The target was a protein from Bacillota, possibly a single domain of it, annotated as containing a transcriptional coactivator p15 (PC4) C-terminal domain. The site was a surface of strands and neighbouring loops, and the binder was a nanobody of 118 residues.

Target sequence: MARKSSEPIQFTIEETIGVLSTTANGWQKELNLVSWNGAQPKFDIRSWSPDHTKMGKGITLTNDEMAALKETIQAAGL

Starting nanobody: QVQLVESGGGLVQPGGSLRLSCVASGFTYRFLQANWFRQAPGKEREFVAGVLAANNATYYADSVKGRFTVSRDDAKNTVYLQMNSLKPEDTGVYYCKRDYSGRSGPLWGQGTQVTVSS

Predicted starting complex, target first:
């Protein structure tokens, strides 16, 4: 019996840090701490359905990348 | 525990107005945003309007723009939805949803019924 190619990605939003925007269909772009497949939580910026049951496109950031992003934003005066 | 209670629903004729309230009580974390959703019989719950705490930006579904206004009163921990020029298609149960920093998910109220009928 052939093994399935992959399991569905599991996620847990451990903490909502901020909401950046909401669209007219109720999806919202958020900064969260997310555990992927049971791993240690990482920072994640992503669009989500209002009940967090569906995920959109986004990017995961390590602690070091988030620190670098903070420095970059400050240096740019944003 | 934070609890959300919606009120202000009722029966109104087409062209009428209603003002919904969403009062939060109990211990609260940092408020991030509040949204109004509605659900008509046999339909999925849909976004109506919302307000983002950080910059007070407001968002509206296309179907309600120009007719509905969301506002907030932080001293009363209350968010409002002013609904004007109501239409039969606005009929449904209206839900308040709130997001707070430091929680693992949003909070939802129990809903309040709005019926627009002649």

Residues are numbered sequentially along each chain, without an antibody numbering scheme. All structures and outcomes here were computed, and none was confirmed by experiment. Every substitution was in the nanobody, and each trial was made from, and compared with, the running best, initially the starting design.

Trial 1 combined N35R in CDR1 with D99N in CDR3. N35 grazed target T22 and Q28, while D99 packed on target V19, hydrogen-bonded to Q28 and lay near the like-charged E30. The pair was expected to hurt. No reliable pose emerged, so any benefit from removing the charge repulsion could not be separated from the effect of a bulky arginine.

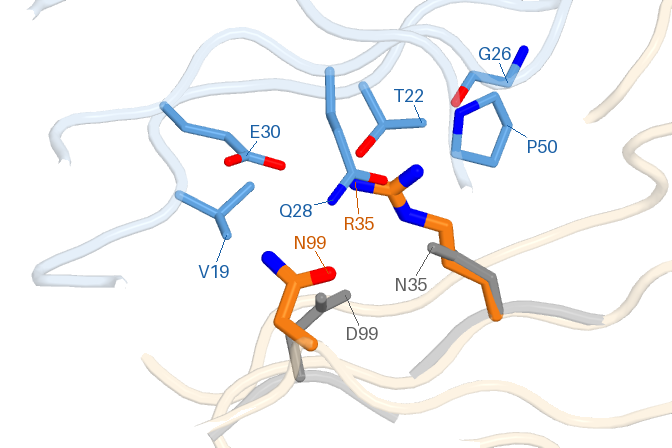
N35R and D99N laid onto the earlier pose near target V19, Q28 and E30, with old side chains gray, new ones orange and target residues blue. Here and below, any dashes link polar atoms that lie close in one sampled model; the discussion ignores those that don't recur across predictions.

Trial 2 made Y59L in CDR2 and G102N in CDR3. Y59 rested against target S21 and T22, and G102 formed a backbone-to-backbone hydrogen bond with target T16. A weaker binder was expected, and its placement was uncertain. Glycine may allow a backbone shape that asparagine disfavors, although losing the tyrosine could also have mattered.

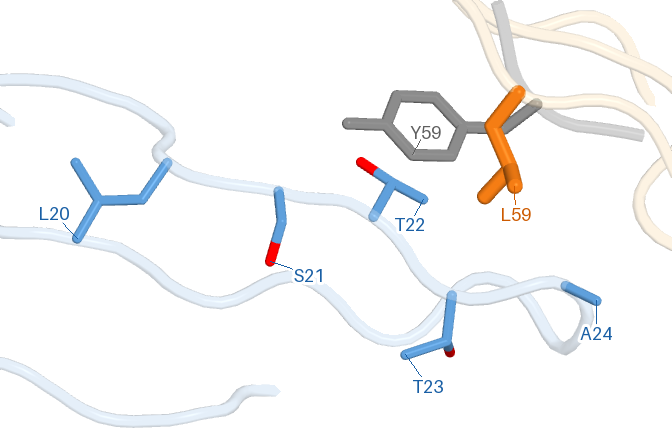
Y59L beside target S21 and T22.

Trial 3 paired N35P, at the light contact with target T22 and Q28, with Y59F, which removed the hydroxyl from the ring lying on S21 and T22. This was expected to hurt, and it gave no dependable pose. Proline lacks a backbone NH and may have disturbed the nanobody's own strand, but neither substitution was tested alone.

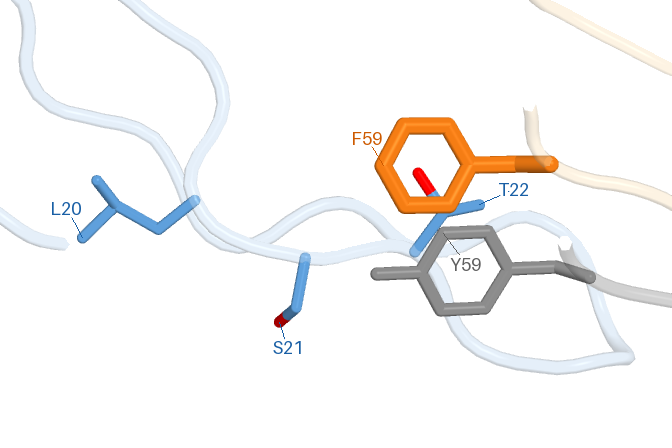
Y59F beside target L20, S21 and T22.

Trial 4 introduced R30K in CDR1 and S101R in CDR3. R30 hydrogen-bonded to the backbone of target I17, and S101 only skimmed T16 and I17. The variant was expected to be a stronger binder and became the running best. K30 made no lasting contact, but R101 packed on I17, and the nanobody's N35 gained a hydrogen bond to target Q28. Those gains plausibly outweighed the lost bond, though the credit belonged to the pair.

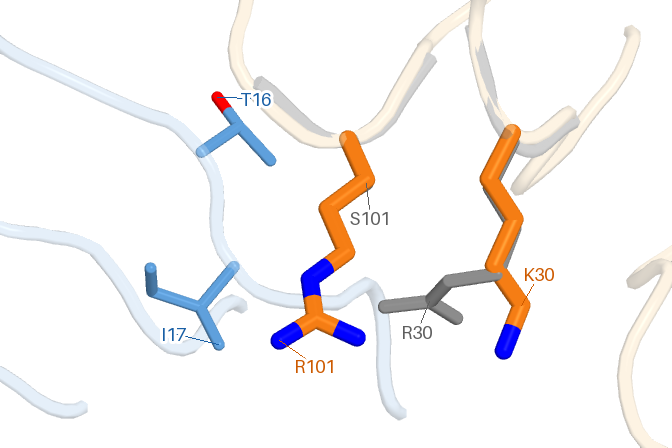
S101R and R30K near target T16 and I17.

Trial 5 placed lysines in CDR3 with Y100K and R101K. Y100 had only a marginal contact with target T16, while R101 packed on I17. Together they were expected to hurt. Both lysines merely brushed the target. The nanobody also lost K97's hydrogen bond to target Q28, D99's packing on V19 and R103's backbone bond with T16, which suggested that the loop as a whole had shifted.

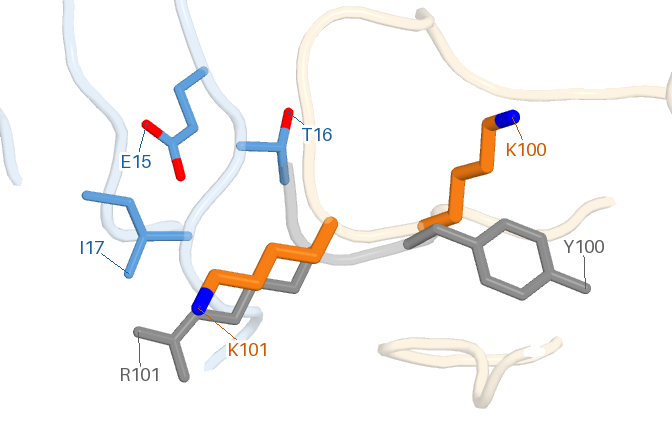
R101K and Y100K near target E15, T16 and I17.

Trial 6 tested Y100H and G102S, changing the tyrosine that skimmed target T16 and the glycine whose backbone bonded to it. A much weaker binder was expected, with no trustworthy pose. As in trial 2, giving position 102 a side chain may have strained the loop, although the histidine could have contributed.

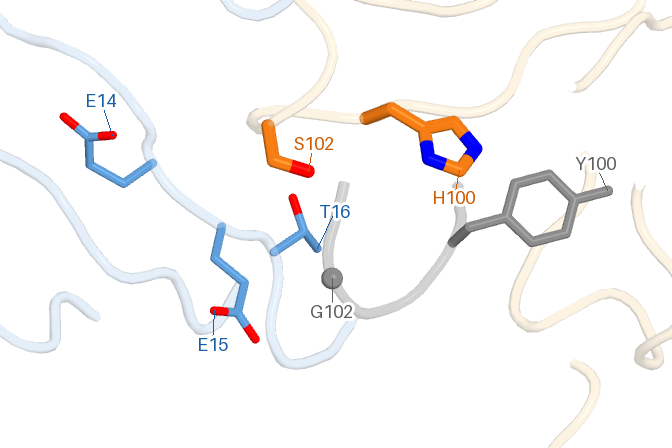
G102S and Y100H laid onto the earlier pose near target E14, E15 and T16.

Trial 7 made a single substitution in CDR2, L52V, where leucine packed on target V19. It was expected to hurt. The valine hardly reached V19. Both side chains are hydrophobic, but valine is a carbon shorter, so the likely problem was reach.

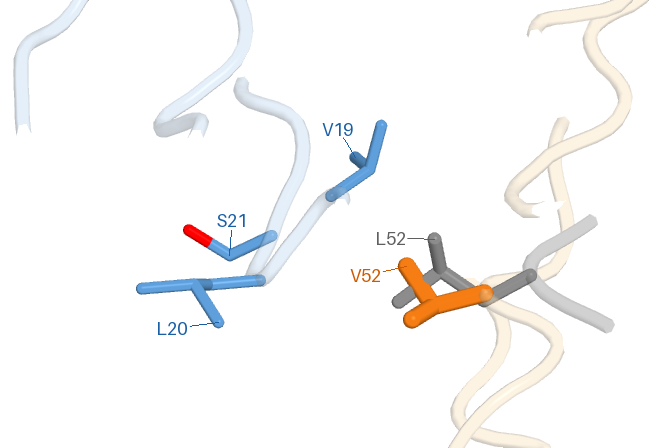
L52V beside target V19, L20 and S21.

Trial 8 combined D99T and Y100F. The aspartate contacted target V19 and Q28, and the tyrosine lay at the edge of T16. The combination was expected to hurt badly and could not be placed with confidence. Threonine's shorter reach may have cost the bond to Q28, but the missing tyrosine hydroxyl was another candidate.

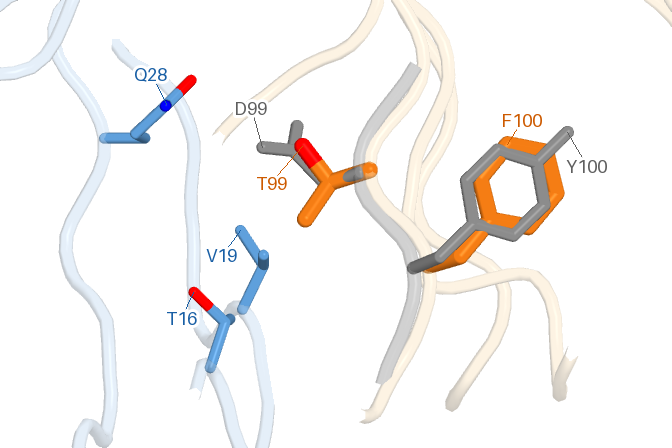
D99T and Y100F near target T16, V19 and Q28.

Trial 9 changed that aspartate alone, with D99S, removing the charge near target E30 along with the group that bonded to Q28. The variant was expected to be a far weaker binder, and its pose was unresolved. Aspartate's contacts, or its role in shaping CDR3, apparently mattered more than the nearby like charge.

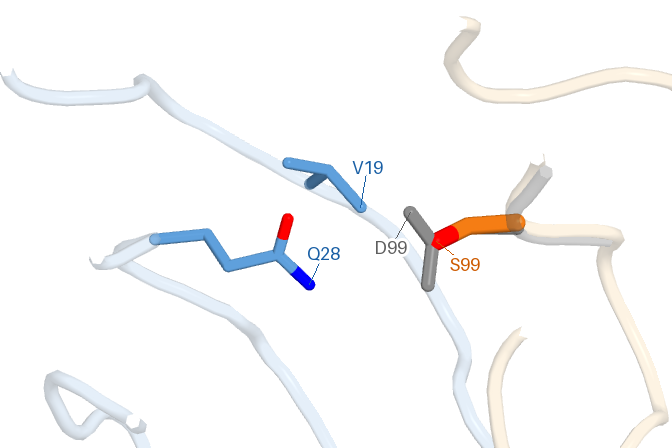
D99S beside target V19 and Q28.

Trial 10 made K97Y at the base of CDR3, where lysine hydrogen-bonded to target Q28 and packed on P50. This was expected to hurt severely. With no credible pose there were no new contacts to read, but a broad, stiff ring may not have fitted where a flexible, charged chain had lain.

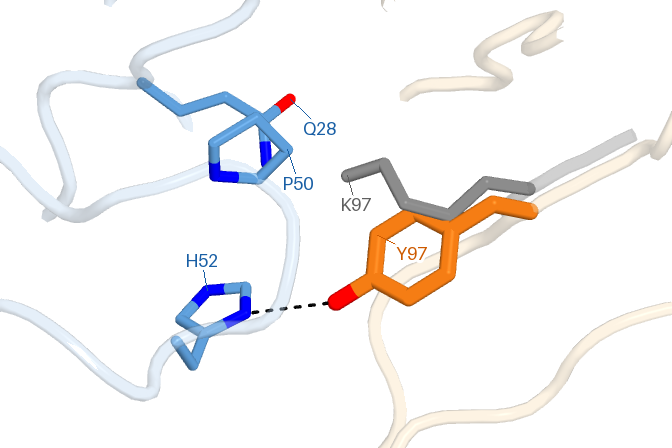
K97Y near target Q28, P50 and H52.

Trial 11 introduced Q33A in CDR1. The glutamine packed on target V19 and hydrogen-bonded to T22 and Q28. The substitution was expected to help greatly, and the variant became the running best. A33 still packed on V19, but the glutamine's hydrogen bonds were gone, as was the bond from the nanobody's K97 to Q28. The contacts alone did not explain the gain. Perhaps glutamine had crowded the interface, or its bonds had not repaid the cost of shedding water.

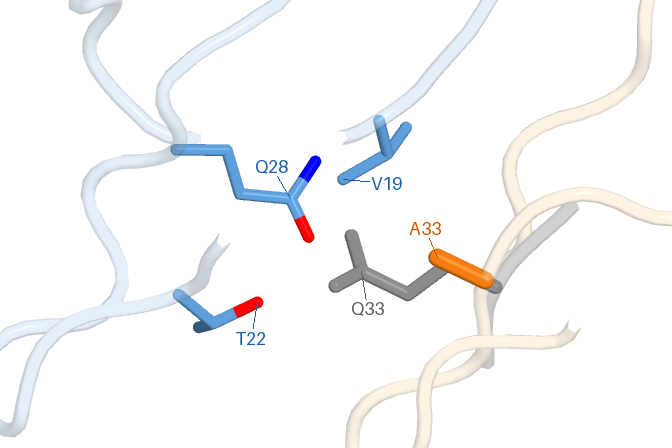
Q33A near target V19, T22 and Q28.

Trial 12 made N35Q and R101Q. N35 was hydrogen-bonded to target Q28, and R101 lay against I17. Expected binding was essentially unchanged, so the running best stayed. Q35 kept its bond, packed on Q28 and bonded to the backbone of target G26, while Q101 packed on I17 and bonded to its backbone. The nanobody's L32, however, lost its packing on target T16. The extra hydrogen bonds may simply have replaced bonds to water.

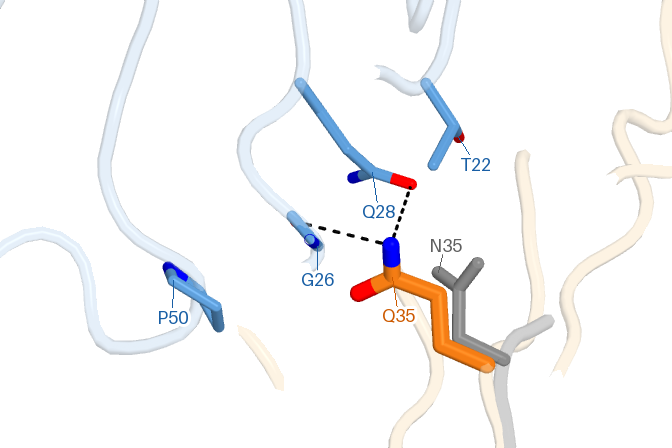
N35Q near target T22, G26 and Q28.

Trial 13 paired L32G in CDR1 with Y59D. L32 covered target T16, G18 and V19, and Y59 lay on S21 and T22. A far weaker binder was expected, and no convincing pose was found. Both substitutions removed a large packing side chain, so either could have undermined the fit.

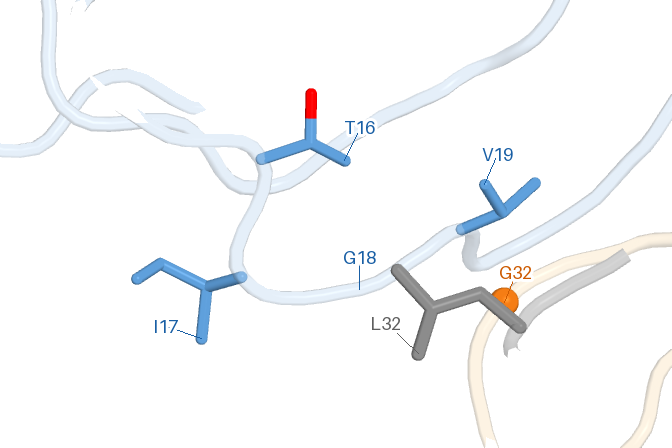
L32G near target T16, G18 and V19.

Trial 14 combined Y59H with P106N in CDR3. Y59 packed on target S21 and T22, and P106 on target H52. The pair was expected to hurt. H59 packed on T22 and bonded to its backbone, and N106 stayed on H52 while bonding to T16. Yet the nanobody lost L32's packing on T16, K97's on P50 and R103's backbone bond with T16. Replacing the rigid proline may have loosened CDR3, though its effect was not isolated.

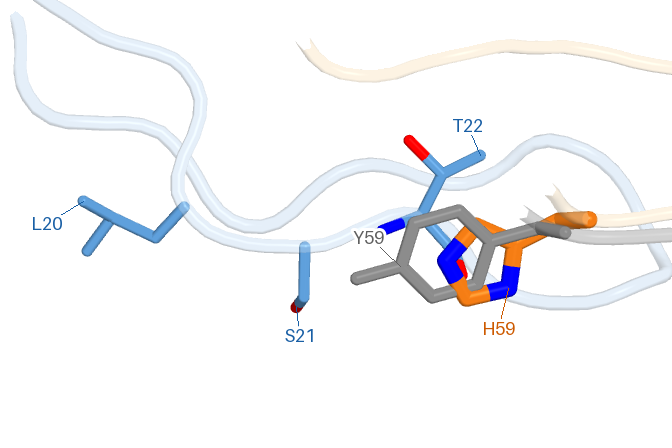
Y59H beside target S21 and T22.

Trial 15 tried R101F alone, replacing the arginine that rested on target I17. It was expected to make little difference and was not carried forward. F101 also packed on I17, while the nanobody's R103 gained a backbone hydrogen bond to T16 and L32 lost its packing on V19. Together with trial 12, this suggested that position 101 did not need a positive charge.

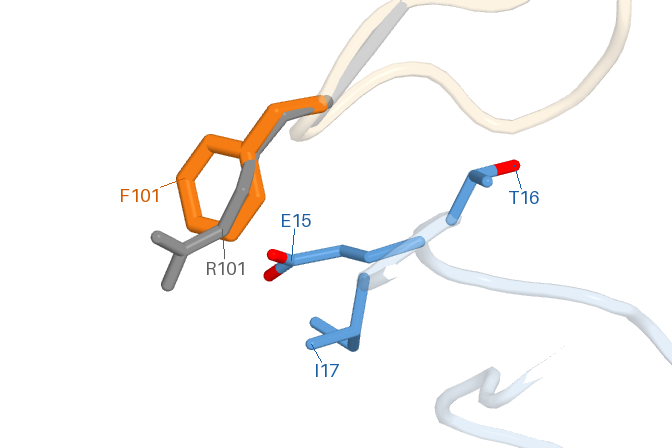
R101F near target E15, T16 and I17.

Trial 16 made A33R and L52P. Both original residues packed on target V19, and L52 also touched S21. The variant was expected to be a much weaker binder, with its position on the target left in doubt. Arginine probably crowded a spot that suited alanine, and proline may have distorted CDR2 while giving up leucine's reach.

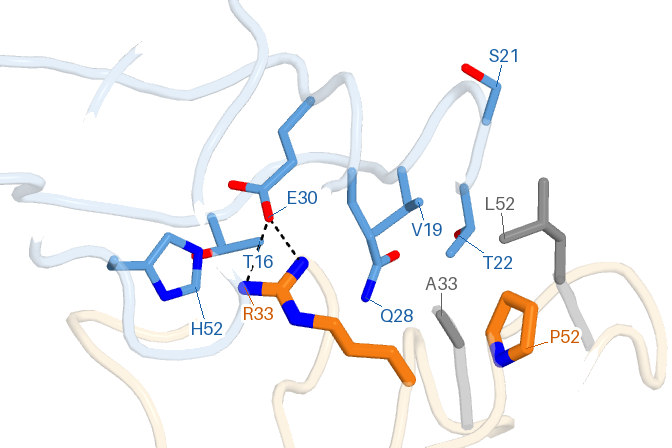
A33R and L52P near target V19, S21, T22 and Q28.

Trial 17 combined Y59Q with S104A in CDR3. Y59 packed on target S21 and T22, while S104 lightly touched I13, E14, E15 and H52. These substitutions were expected to help, and both entered the running best. Q59 hydrogen-bonded to the backbone of target T22 and packed on T23 and A24, while A104 remained peripheral. Glutamine's flexible reach toward that loop offered a plausible reason, but the alanine's share was unknown.

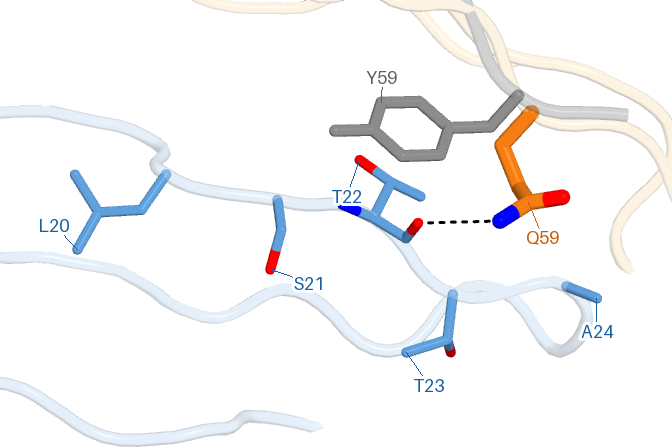
Y59Q near target T22, T23 and A24.

Trial 18 introduced D99W and P106D, replacing the aspartate bonded to target Q28 and the proline packed on H52. They were expected to hurt substantially. W99 packed on V19 and Q28 without the hydrogen bond, and D106 scarcely met H52. The nanobody also lost L32's packing on V19, K97's on P50 and R103's backbone bond with T16. The large ring, the missing proline or both may have displaced the loop.

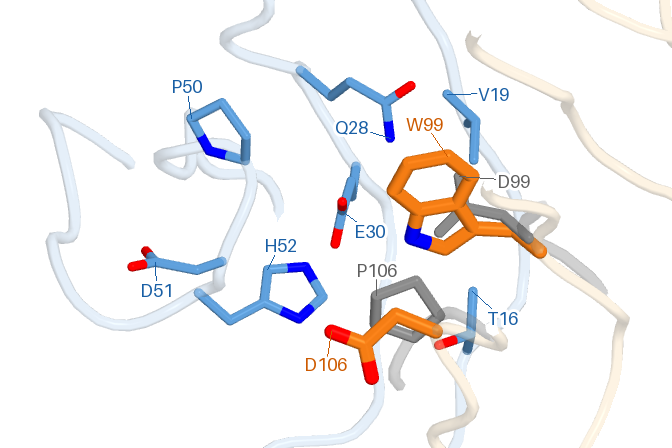
D99W and P106D near target V19, Q28, P50 and H52.

Trial 19 made L32G and Q59W. L32 packed on target G18 and V19, while Q59 bonded to the T22 backbone and lay on T23 and A24. A much weaker binder was expected. G32 only grazed V19, and W59 kept the bond to T22 but packed on S21 and T22. The nanobody's G102 lost its backbone bond with target T16. Removing leucine was a likely cause, as in trial 13, although neither trial isolated it.

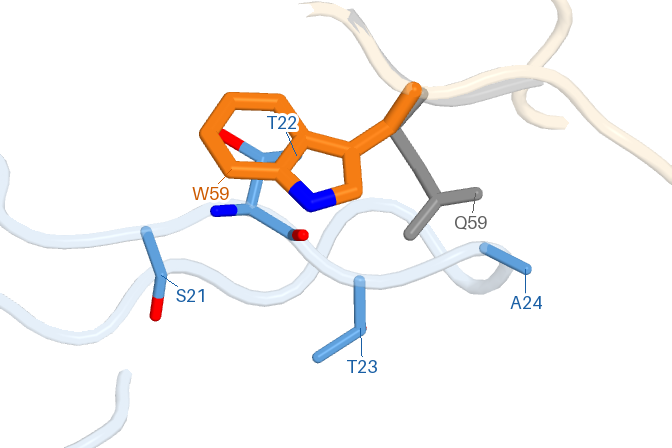
Q59W near target S21, T22, T23 and A24.

The best design overall came from trial 17 and carried R30K, Q33A, Y59Q, S101R and S104A. Its interface was predicted with confidence, and it was expected to be a far stronger binder than the starting nanobody.

Final nanobody: QVQLVESGGGLVQPGGSLRLSCVASGFTYKFLAANWFRQAPGKEREFVAGVLAANNATQYADSVKGRFTVSRDDAKNTVYLQMNSLKPEDTGVYYCKRDYRGRAGPLWGQGTQVTVSS

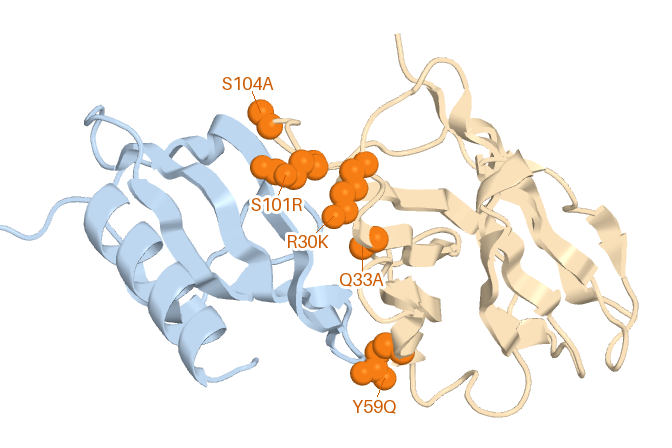
The whole final complex, with the target pale blue, the nanobody pale orange and the side chains that differ from the start shown as orange spheres.

The predictions favored close nonpolar packing around target V19, with leucine at nanobody positions 32 and 52 and a small alanine at 33. Next to this patch, they favored D99 bonded to target Q28 despite the nearby E30, with N35 bonding to the same residue. Along the target's strand, the backbones of the nanobody's G102 and R103 paired with T16, and position 101 accepted arginine, phenylalanine or glutamine against I17.

Toward the target's loops, the favored design placed Q59 against T22 to A24, K97 on P50 and P106 on H52. Its framework residues F37, F47 and W108 also packed on these loops but were never varied.

The clearest things to avoid, each tested alone, were shortening L52 to valine, trading D99 for serine and putting tyrosine at 97. Replacing L32, Y100, G102 or P106 was also disfavored, though only in paired substitutions. Throughout, the predictions favored side chains that fitted the available space and preserved the CDR3 contacts, and extra hydrogen bonds alone were no sign of a better design.